# Side-chain substitutions in a minibinder against YdfZ

The site considered here on YdfZ, a selenium delivery protein from Enterobacteriaceae, poses a problem of mixed chemistry. Its strands and loops set methionine, isoleucine and leucine side chains among arginines, small polar residues and exposed backbone. A binder has to cover the greasy parts while compensating the polar groups for the water it displaces.

The target sequence is: MSPVMRGNPRALAVSLKGENTMMTYDRNRNAITTGSRVMISGTGHTGIIKAIESEGLDAGQIRRGKTVIVEGCEGKFAPVELIRLGMN

The starting design, a helical minibinder of 66 residues, is: SSRRREREVNRIGREFVRAIRELRAGGDRRAIRRRLRRLLRRAERVGFRNVVRYLRDEYRRAMAAA

In silico complex, binder last:
Amino acid sequence: MSPVMRGNPRALAVSLKGENTMMTYDRNRNAITTGSRVMISGTGHTGIIKAIESEGLDAGQIRRGKTVIVEGCEGKFAPVELIRLGMN
Amino acid sequence: SSRRREREVNRIGREFVRAIRELRAGGDRRAIRRRLRRLLRRAERVGFRNVVRYLRDEYRRAMAAA
């Protein structure tokens, strides 16, 4: 049995390898990851997060840097400019 | 459906950003306020809470600057 079933990831919020724990937070501090549906605040366009560029960056750098690629949208976006579309 | 709701919120968001830009450029404040309020009501009917919260905050900020 896995001893980590009960625990949250330890050490740091930063995950450098794009694993299934690669997660950041939107404008309202909601969790977002690859596959999340979002609206881009500066344009109002919506799309699906394709990738979050996290290598070599800490959590703050990820959240405020142009680290997010949204499918169908040109350029990169900062997590703080995104708004996660809610689950119903 | 979720895709239909997403498309509607995309339209609302784009129209909202346009109205805010017009307000900042000196557009008709009373008419733009009515547009923004209609967009907020549409967003509330779609029901994405995070979007509604964001648009309400943007509305309040834009009107306070007025």

All structures and binding outcomes described here are computed predictions, and none has been measured.

At the start, the binder's first helix lays Glu6, Val9, Asn10, Arg14 and Val17 across the target, from Arg37 and Leu85 to the stretch between Gly42 and Thr46. Binder Phe48, in a loop, also rests on target Leu85. The third helix brings Asn50, Val51 and Tyr54 to the neighborhood of target Asn30, Met39 and Ile83. Each variant is made from the current lead, initially this design, and is compared with it. All substitutions are in the binder.

## Val9 to Trp

Val9 to Trp is a probable impairment of predicted binding, and a large one. Valine, in the first helix, sits against target Leu85, whereas the tryptophan variant cannot be placed on the target with confidence. The likely reason is that an indole is too bulky for the space a valine occupies. Val9 stays.

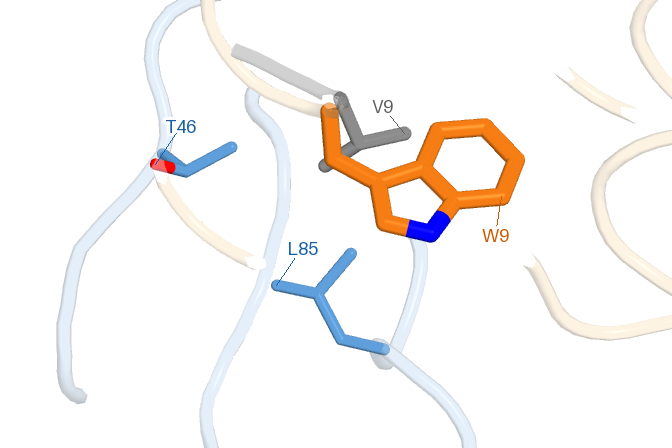
Val9 to Trp is laid onto the earlier design's pose near target Thr46 and Leu85, with the old side chain gray, the new one orange and target residues blue. Throughout, dashed lines are the polar contacts of just the one model drawn; only those that persist from model to model count as bonds in the text.

## Asn50 to Ser

Asn50 to Ser is worth a look, because it is predicted to impair binding. From the third helix, the asparagine hydrogen bonds to target Asn30 and to the backbone of Arg84. Serine keeps the backbone bond but loses Asn30, presumably because a short hydroxyl cannot span two partners as an amide can. The current lead keeps Asn50.

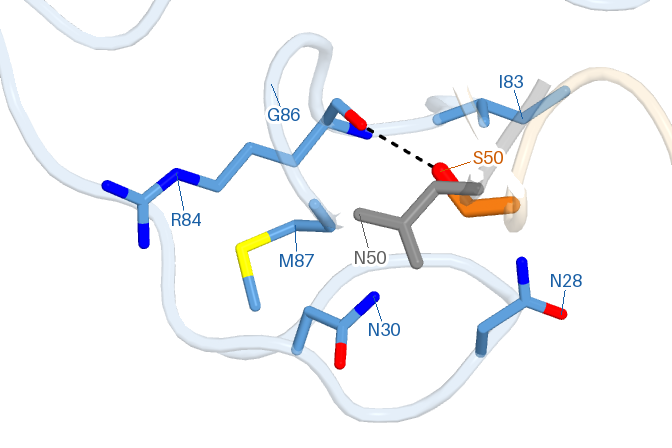
Asn50 to Ser is shown with target Asn28, Asn30, Ile83 and Arg84.

## Arg14 to His

According to the prediction, Arg14 to His makes the binder much worse at holding the target. The arginine, in the first helix, leans on target His45 and forms no salt bridge. With histidine, no reliable binding arrangement emerges. A rigid ring may fit poorly where a flexible chain lies, though the contacts cannot confirm this. The substitution is dropped.

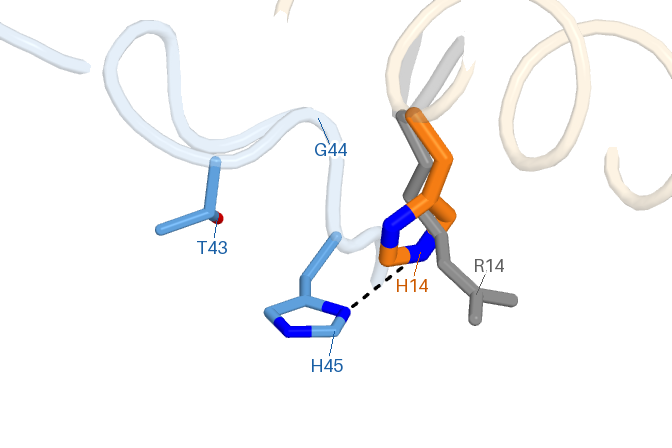
Arg14 to His is shown beside target Thr43, Gly44 and His45.

## Glu6 to Lys

It would seem that Glu6 to Lys leaves predicted affinity far lower. The glutamate, early in the first helix, forms a salt bridge with target Arg37 and lies against Leu85. The lysine variant has no dependable fit to the target, plausibly because it brings a positive charge up to that arginine. Glu6 is retained.

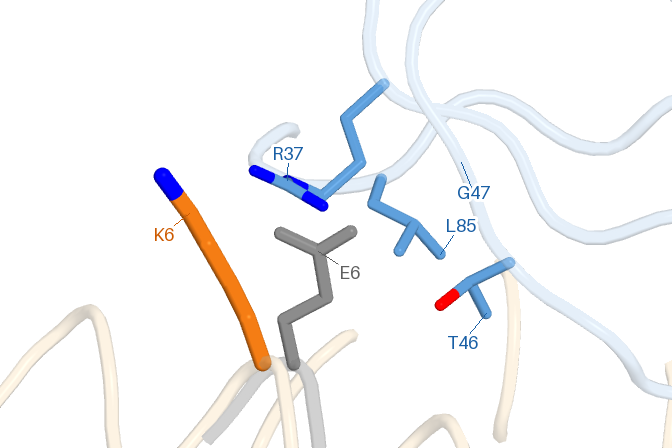
Glu6 to Lys is shown with target Arg37, Thr46 and Leu85.

## Phe48 to Leu and Arg61 to Gln

The variant with Phe48 to Leu and Arg61 to Gln is expected to be less able to bind. Phenylalanine covers target Leu85 and Gly86, while leucine only grazes Leu85, and binder Val51 loses touch with target Met39. In the third helix, Gln61 removes a positive charge near target Arg27 but finds no lasting partner. The lost packing probably outweighs any electrostatic relief, although the two effects are not separated. Neither substitution is kept.

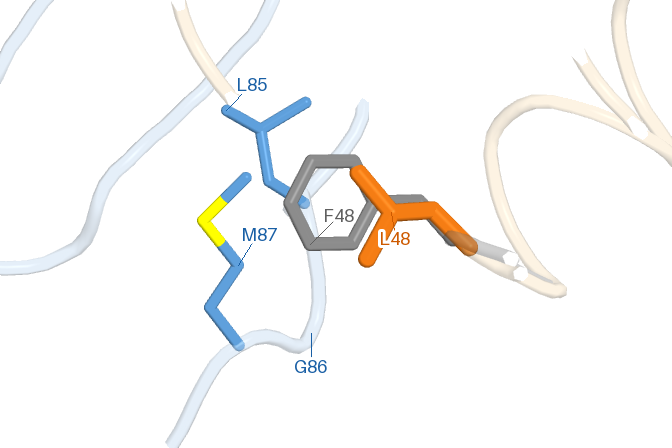
Phe48 to Leu is shown against target Leu85, Gly86 and Met87.

## Arg14 to His and Phe48 to Leu

With Arg14 to His and Phe48 to Leu together, computed affinity falls steeply. In the current lead these positions touch target His45 and the Leu85 and Gly86 pair, respectively, but the variant's placement is too uncertain for contacts to be read. His14 alone already has this effect, so we learn little about Leu48. Both are set aside.

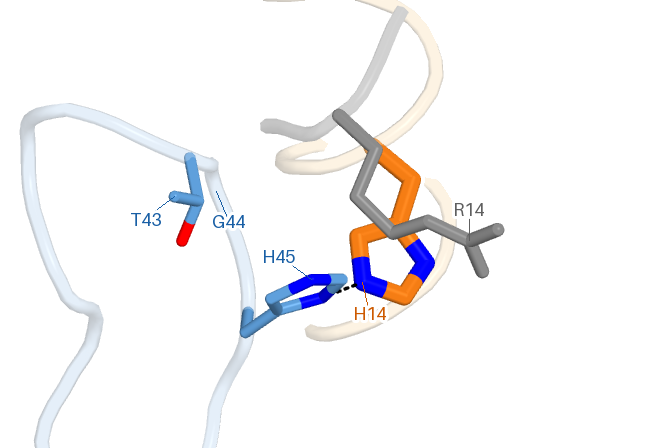
Arg14 to His, one of the paired substitutions, is shown near target Thr43, Gly44 and His45.

## Glu6 to Ser

Glu6 to Ser amounts to a probable severe impairment of modelled binding. Glutamate's contacts with target Arg37 and Leu85 give way to a complex with no trustworthy geometry. Serine is neutral, so repulsion cannot be the explanation here. It may simply be too small to replace either the salt bridge or the packing. The current lead is unchanged.

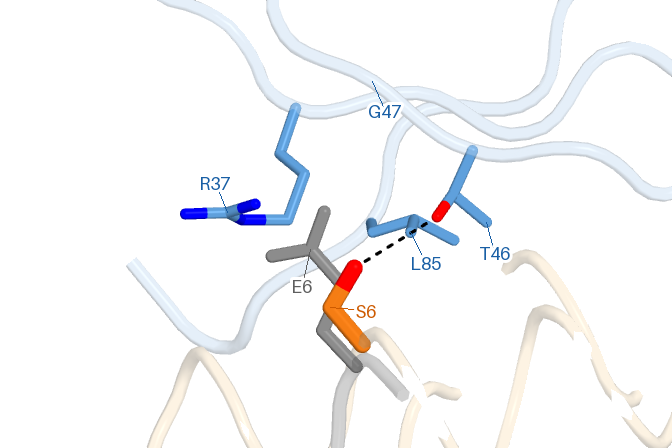
Glu6 to Ser is shown among target Arg37, Thr46 and Leu85.

## Val9 to Leu and Phe48 to Tyr

Val9 to Leu with Phe48 to Tyr deserves a look, because the pair weakens predicted binding. Leu9 keeps target Leu85 and also reaches Met39, while Tyr48 covers Leu85 and Gly86 as phenylalanine does. These contacts do not explain the decline. Crowding by the leucine and partial burial of the new hydroxyl are both possible, and neither substitution goes forward.

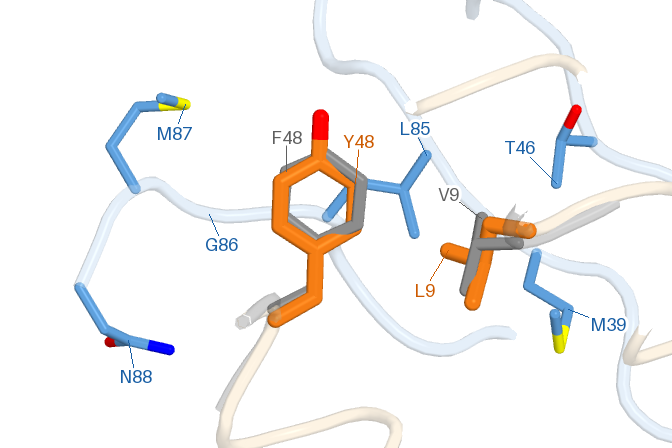
Val9 to Leu and Phe48 to Tyr are shown with target Met39, Thr46, Leu85 and Gly86.

## Asn10 to Glu

According to the prediction, Asn10 to Glu makes the binder much better at holding the target. The asparagine, in the first helix, rests on target Thr46 and hydrogen bonds to its backbone. Glutamate preserves both contacts and adds packing and a hydrogen bond with target His45. Binder Val9 meanwhile shifts from target Leu85 to Met39.

The extra methylene probably lets the carboxylate, a good hydrogen bond acceptor, engage more of this strand. The Glu10 variant becomes the current lead.

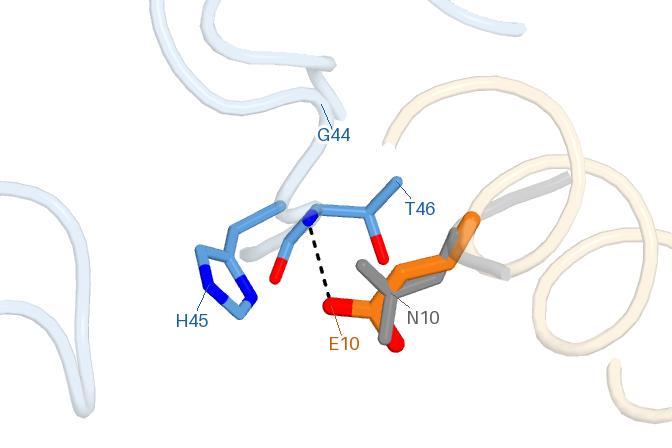
Asn10 to Glu is shown beside target Gly44, His45 and Thr46.

## Asn50 to Gln

Asn50 to Gln appears to leave computed affinity much lower. In the current lead, Asn50 hydrogen bonds to target Asp26, Asn28, Asn30 and the backbone of Arg84, and it nestles against Ile83. Glutamine bonds only to Asn28. The first helix is also disturbed: binder Glu6 loses target Thr46 and Leu85 while settling against Arg37, and Glu10 trades the backbone of Thr46 for its side chain.

The amide is the same but sits one carbon farther out, which suggests that this polar niche demands a particular length. Asn50 stays.

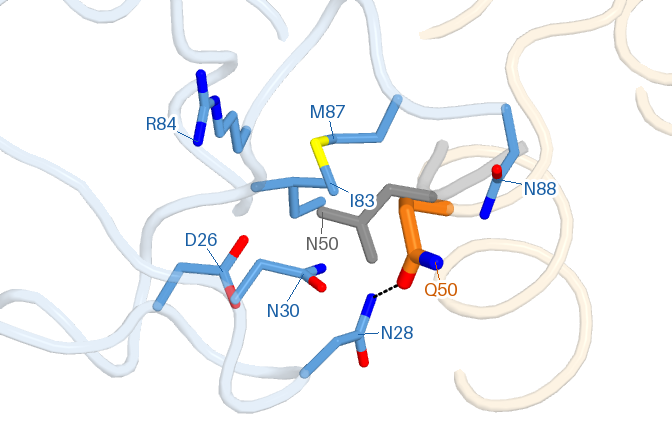
Asn50 to Gln is shown among target Asp26, Asn28, Asn30, Ile83 and Arg84.

## Arg49 to His and Tyr54 to Asn

The variant with Arg49 to His and Tyr54 to Asn, both in the third helix, is predicted to be less able to bind. Either residue at position 49 touches target Asn88. Tyr54 lies against target Arg27, Ser41 and Ile83 and bonds to the Ser41 backbone, whereas Asn54 keeps Ile83 and hydrogen bonds to Arg27 but leaves Ser41 uncovered. Losing the ring is a plausible cause, though His49 may contribute. Both are dropped.

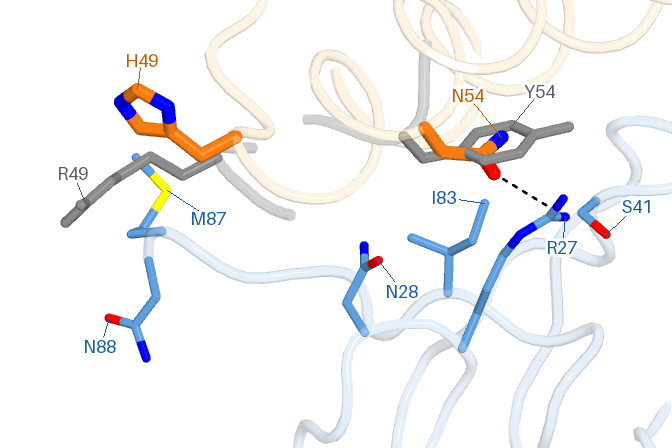
Arg49 to His and Tyr54 to Asn are shown with target Arg27, Ser41, Ile83 and Asn88.

## Tyr54 to Leu

With Tyr54 to Leu, modelled affinity falls sharply. Tyrosine spans target Arg27, Ser41 and Ile83, while the leucine variant finds no convincing seat on the target. Hydrophobicity alone seems insufficient, and this partly polar patch may prefer a flat side chain with some polarity of its own. The current lead keeps Tyr54.

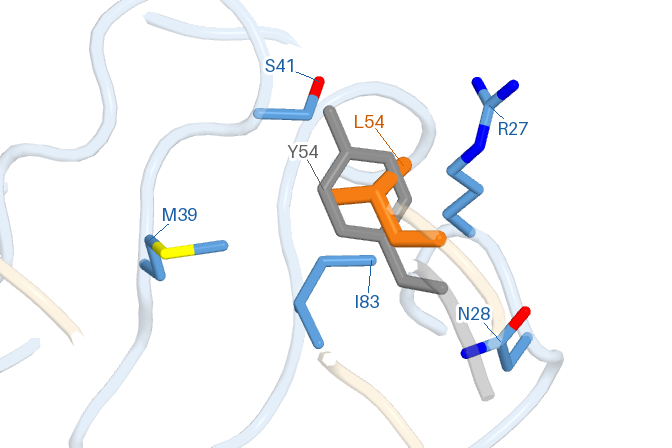
Tyr54 to Leu is shown near target Arg27, Met39, Ser41 and Ile83.

## Glu6 to Val and Tyr54 to His

Glu6 to Val with Tyr54 to His is a probable improvement in predicted binding. Val6 gives up the salt bridge to target Arg37 and a hydrogen bond to Thr46, and instead packs against Arg37 as well as Leu85. His54 stays on target Ser41 and Ile83, without tyrosine's Arg27 contact or backbone bond. Binder Glu10 exchanges its hydrogen bond to target His45 for another to Thr46.

The contacts do not readily explain the gain, and neither substitution can be credited alone. The salt bridge is evidently dispensable in this setting, perhaps because valine supplies packing that serine cannot, without lysine's charge. Both substitutions join Glu10 in the current lead.

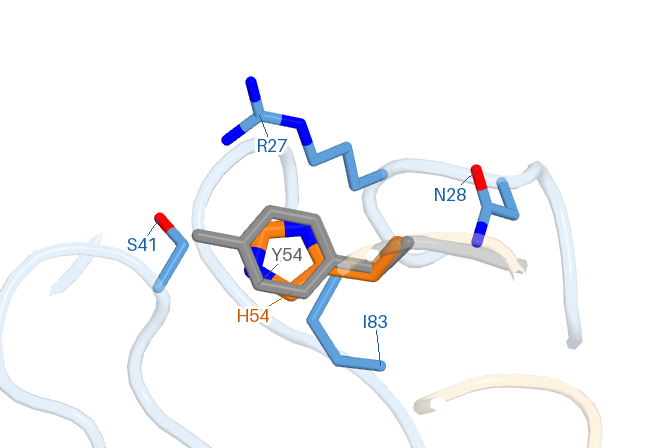
Tyr54 to His is shown with target Arg27, Asn28, Ser41 and Ile83.

## His54 to Tyr and Arg61 to Glu

His54 to Tyr with Arg61 to Glu merits a look, because the pair is computed to impair binding. Tyrosine regains target Arg27 and the Ser41 backbone bond, and binder Arg21 picks up a bond to the backbone of target Gly42. Glu61 could in principle pair with Arg27, but it makes no persistent contact.

The added contacts therefore do not account for the result. Histidine may be preferable at 54, or glutamate may be unfavorable at 61, where it lies close to the binder's own Glu58. The current lead keeps His54 and Arg61.

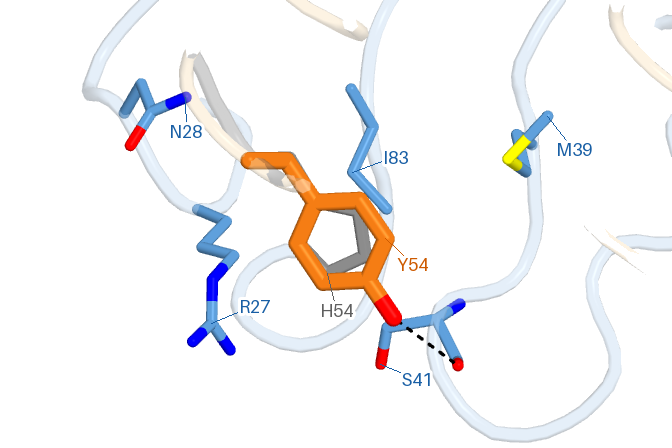
His54 to Tyr is shown beside target Arg27, Met39, Ser41 and Ile83.

## Arg14 to Val

According to the prediction, Arg14 to Val leaves the binder about as good at holding the target as before. Valine touches target Gly44 and His45 just as arginine does, and binder Arg21 gains a bond to the backbone of target Gly42. Position 14 thus seems to need aliphatic contact more than charge. That would fit a problem of shape for histidine, although histidine is tested only in the starting background. Arg14 remains.

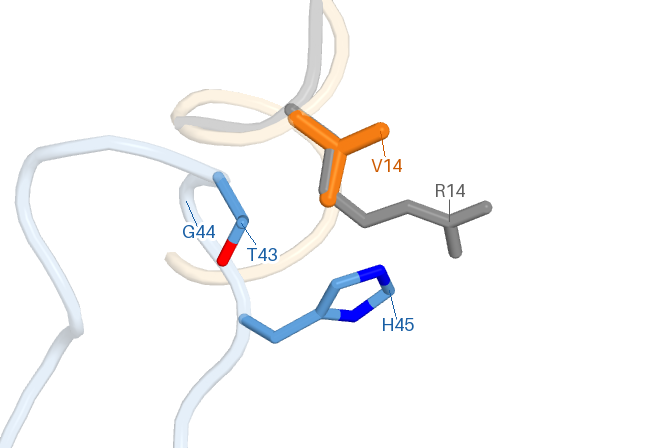
Arg14 to Val is shown against target Thr43, Gly44 and His45.

## Glu10 to Ser

It would seem that Glu10 to Ser leaves predicted affinity lower. Glutamate lies across target His45 and Thr46, bonding to both the side chain and the backbone of the latter. Serine still touches Thr46 but bonds to the Gly44 backbone instead. On the third helix, binder Asn50 also loses target Asp26, Asn28 and Ile83, which suggests that glutamate's reach helps seat the whole binder. Glu10 is kept.

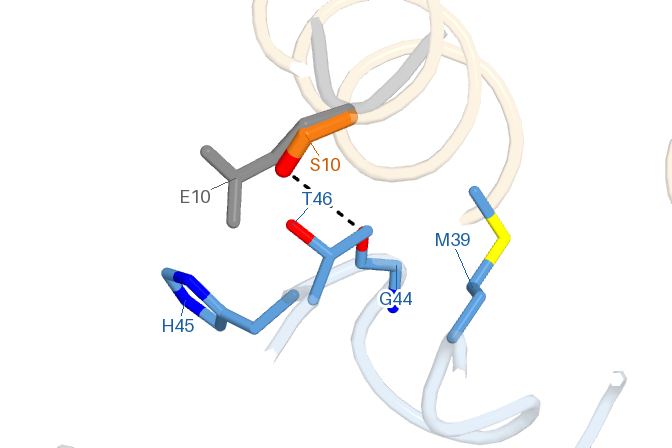
Glu10 to Ser is shown with target Met39, Gly44, His45 and Thr46.

## The design with Glu6 to Val, Asn10 to Glu and Tyr54 to His

The best design overall carries these three substitutions. It is predicted to bind far better than the starting design, and its interface is modelled with confidence.

Its sequence is: SSRRRVREVERIGREFVRAIRELRAGGDRRAIRRRLRRLLRRAERVGFRNVVRHLRDEYRRAMAAA

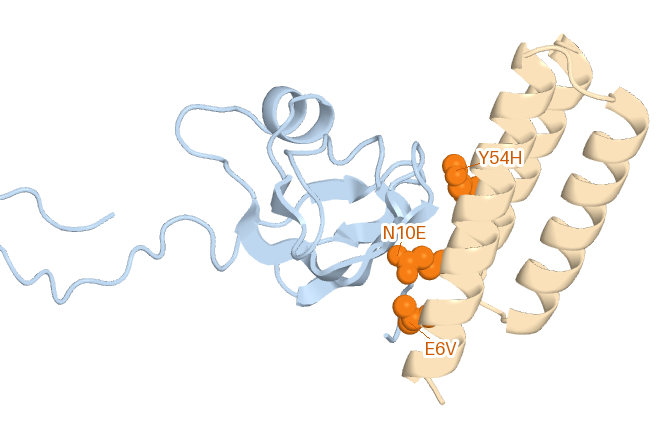
The whole final complex is shown with the target pale blue, the binder pale orange and the side chains that differ from the start as orange spheres.

## What YdfZ wants from a binder

The predictions favor two polar anchors of well-matched length. Glutamate at binder position 10 engages target His45 and Thr46, and does better than the shorter asparagine or serine. Asparagine at 50 fits among target Asp26, Asn28, Asn30 and the Arg84 backbone, where serine appears too short and glutamine too long.

Over target Met39 and Leu85, the favored design packs binder Val9, Phe48 and Val51. Tryptophan at 9 is strongly disfavored, while leucine at 9 and leucine or tyrosine at 48 appear only in pairs that fare worse. At position 6, facing target Arg37 and Leu85, glutamate serves, as does valine in the company of His54, but lysine and serine are best avoided.

At binder position 54, the predictions favor a ring with a polar group over target Ser41 and Ile83, and they strongly disfavor leucine. Position 14 accepts arginine or valine against target Gly44 and His45, whereas histidine fares badly. Binder Glu58 keeps a salt bridge to target Arg27, though its contribution is untested, and neither variant that removes the nearby Arg61 improves predicted binding. Across this site, the predictions seem to reward side chains of fitting length and shape more consistently than extra contacts or tidier charge pairing.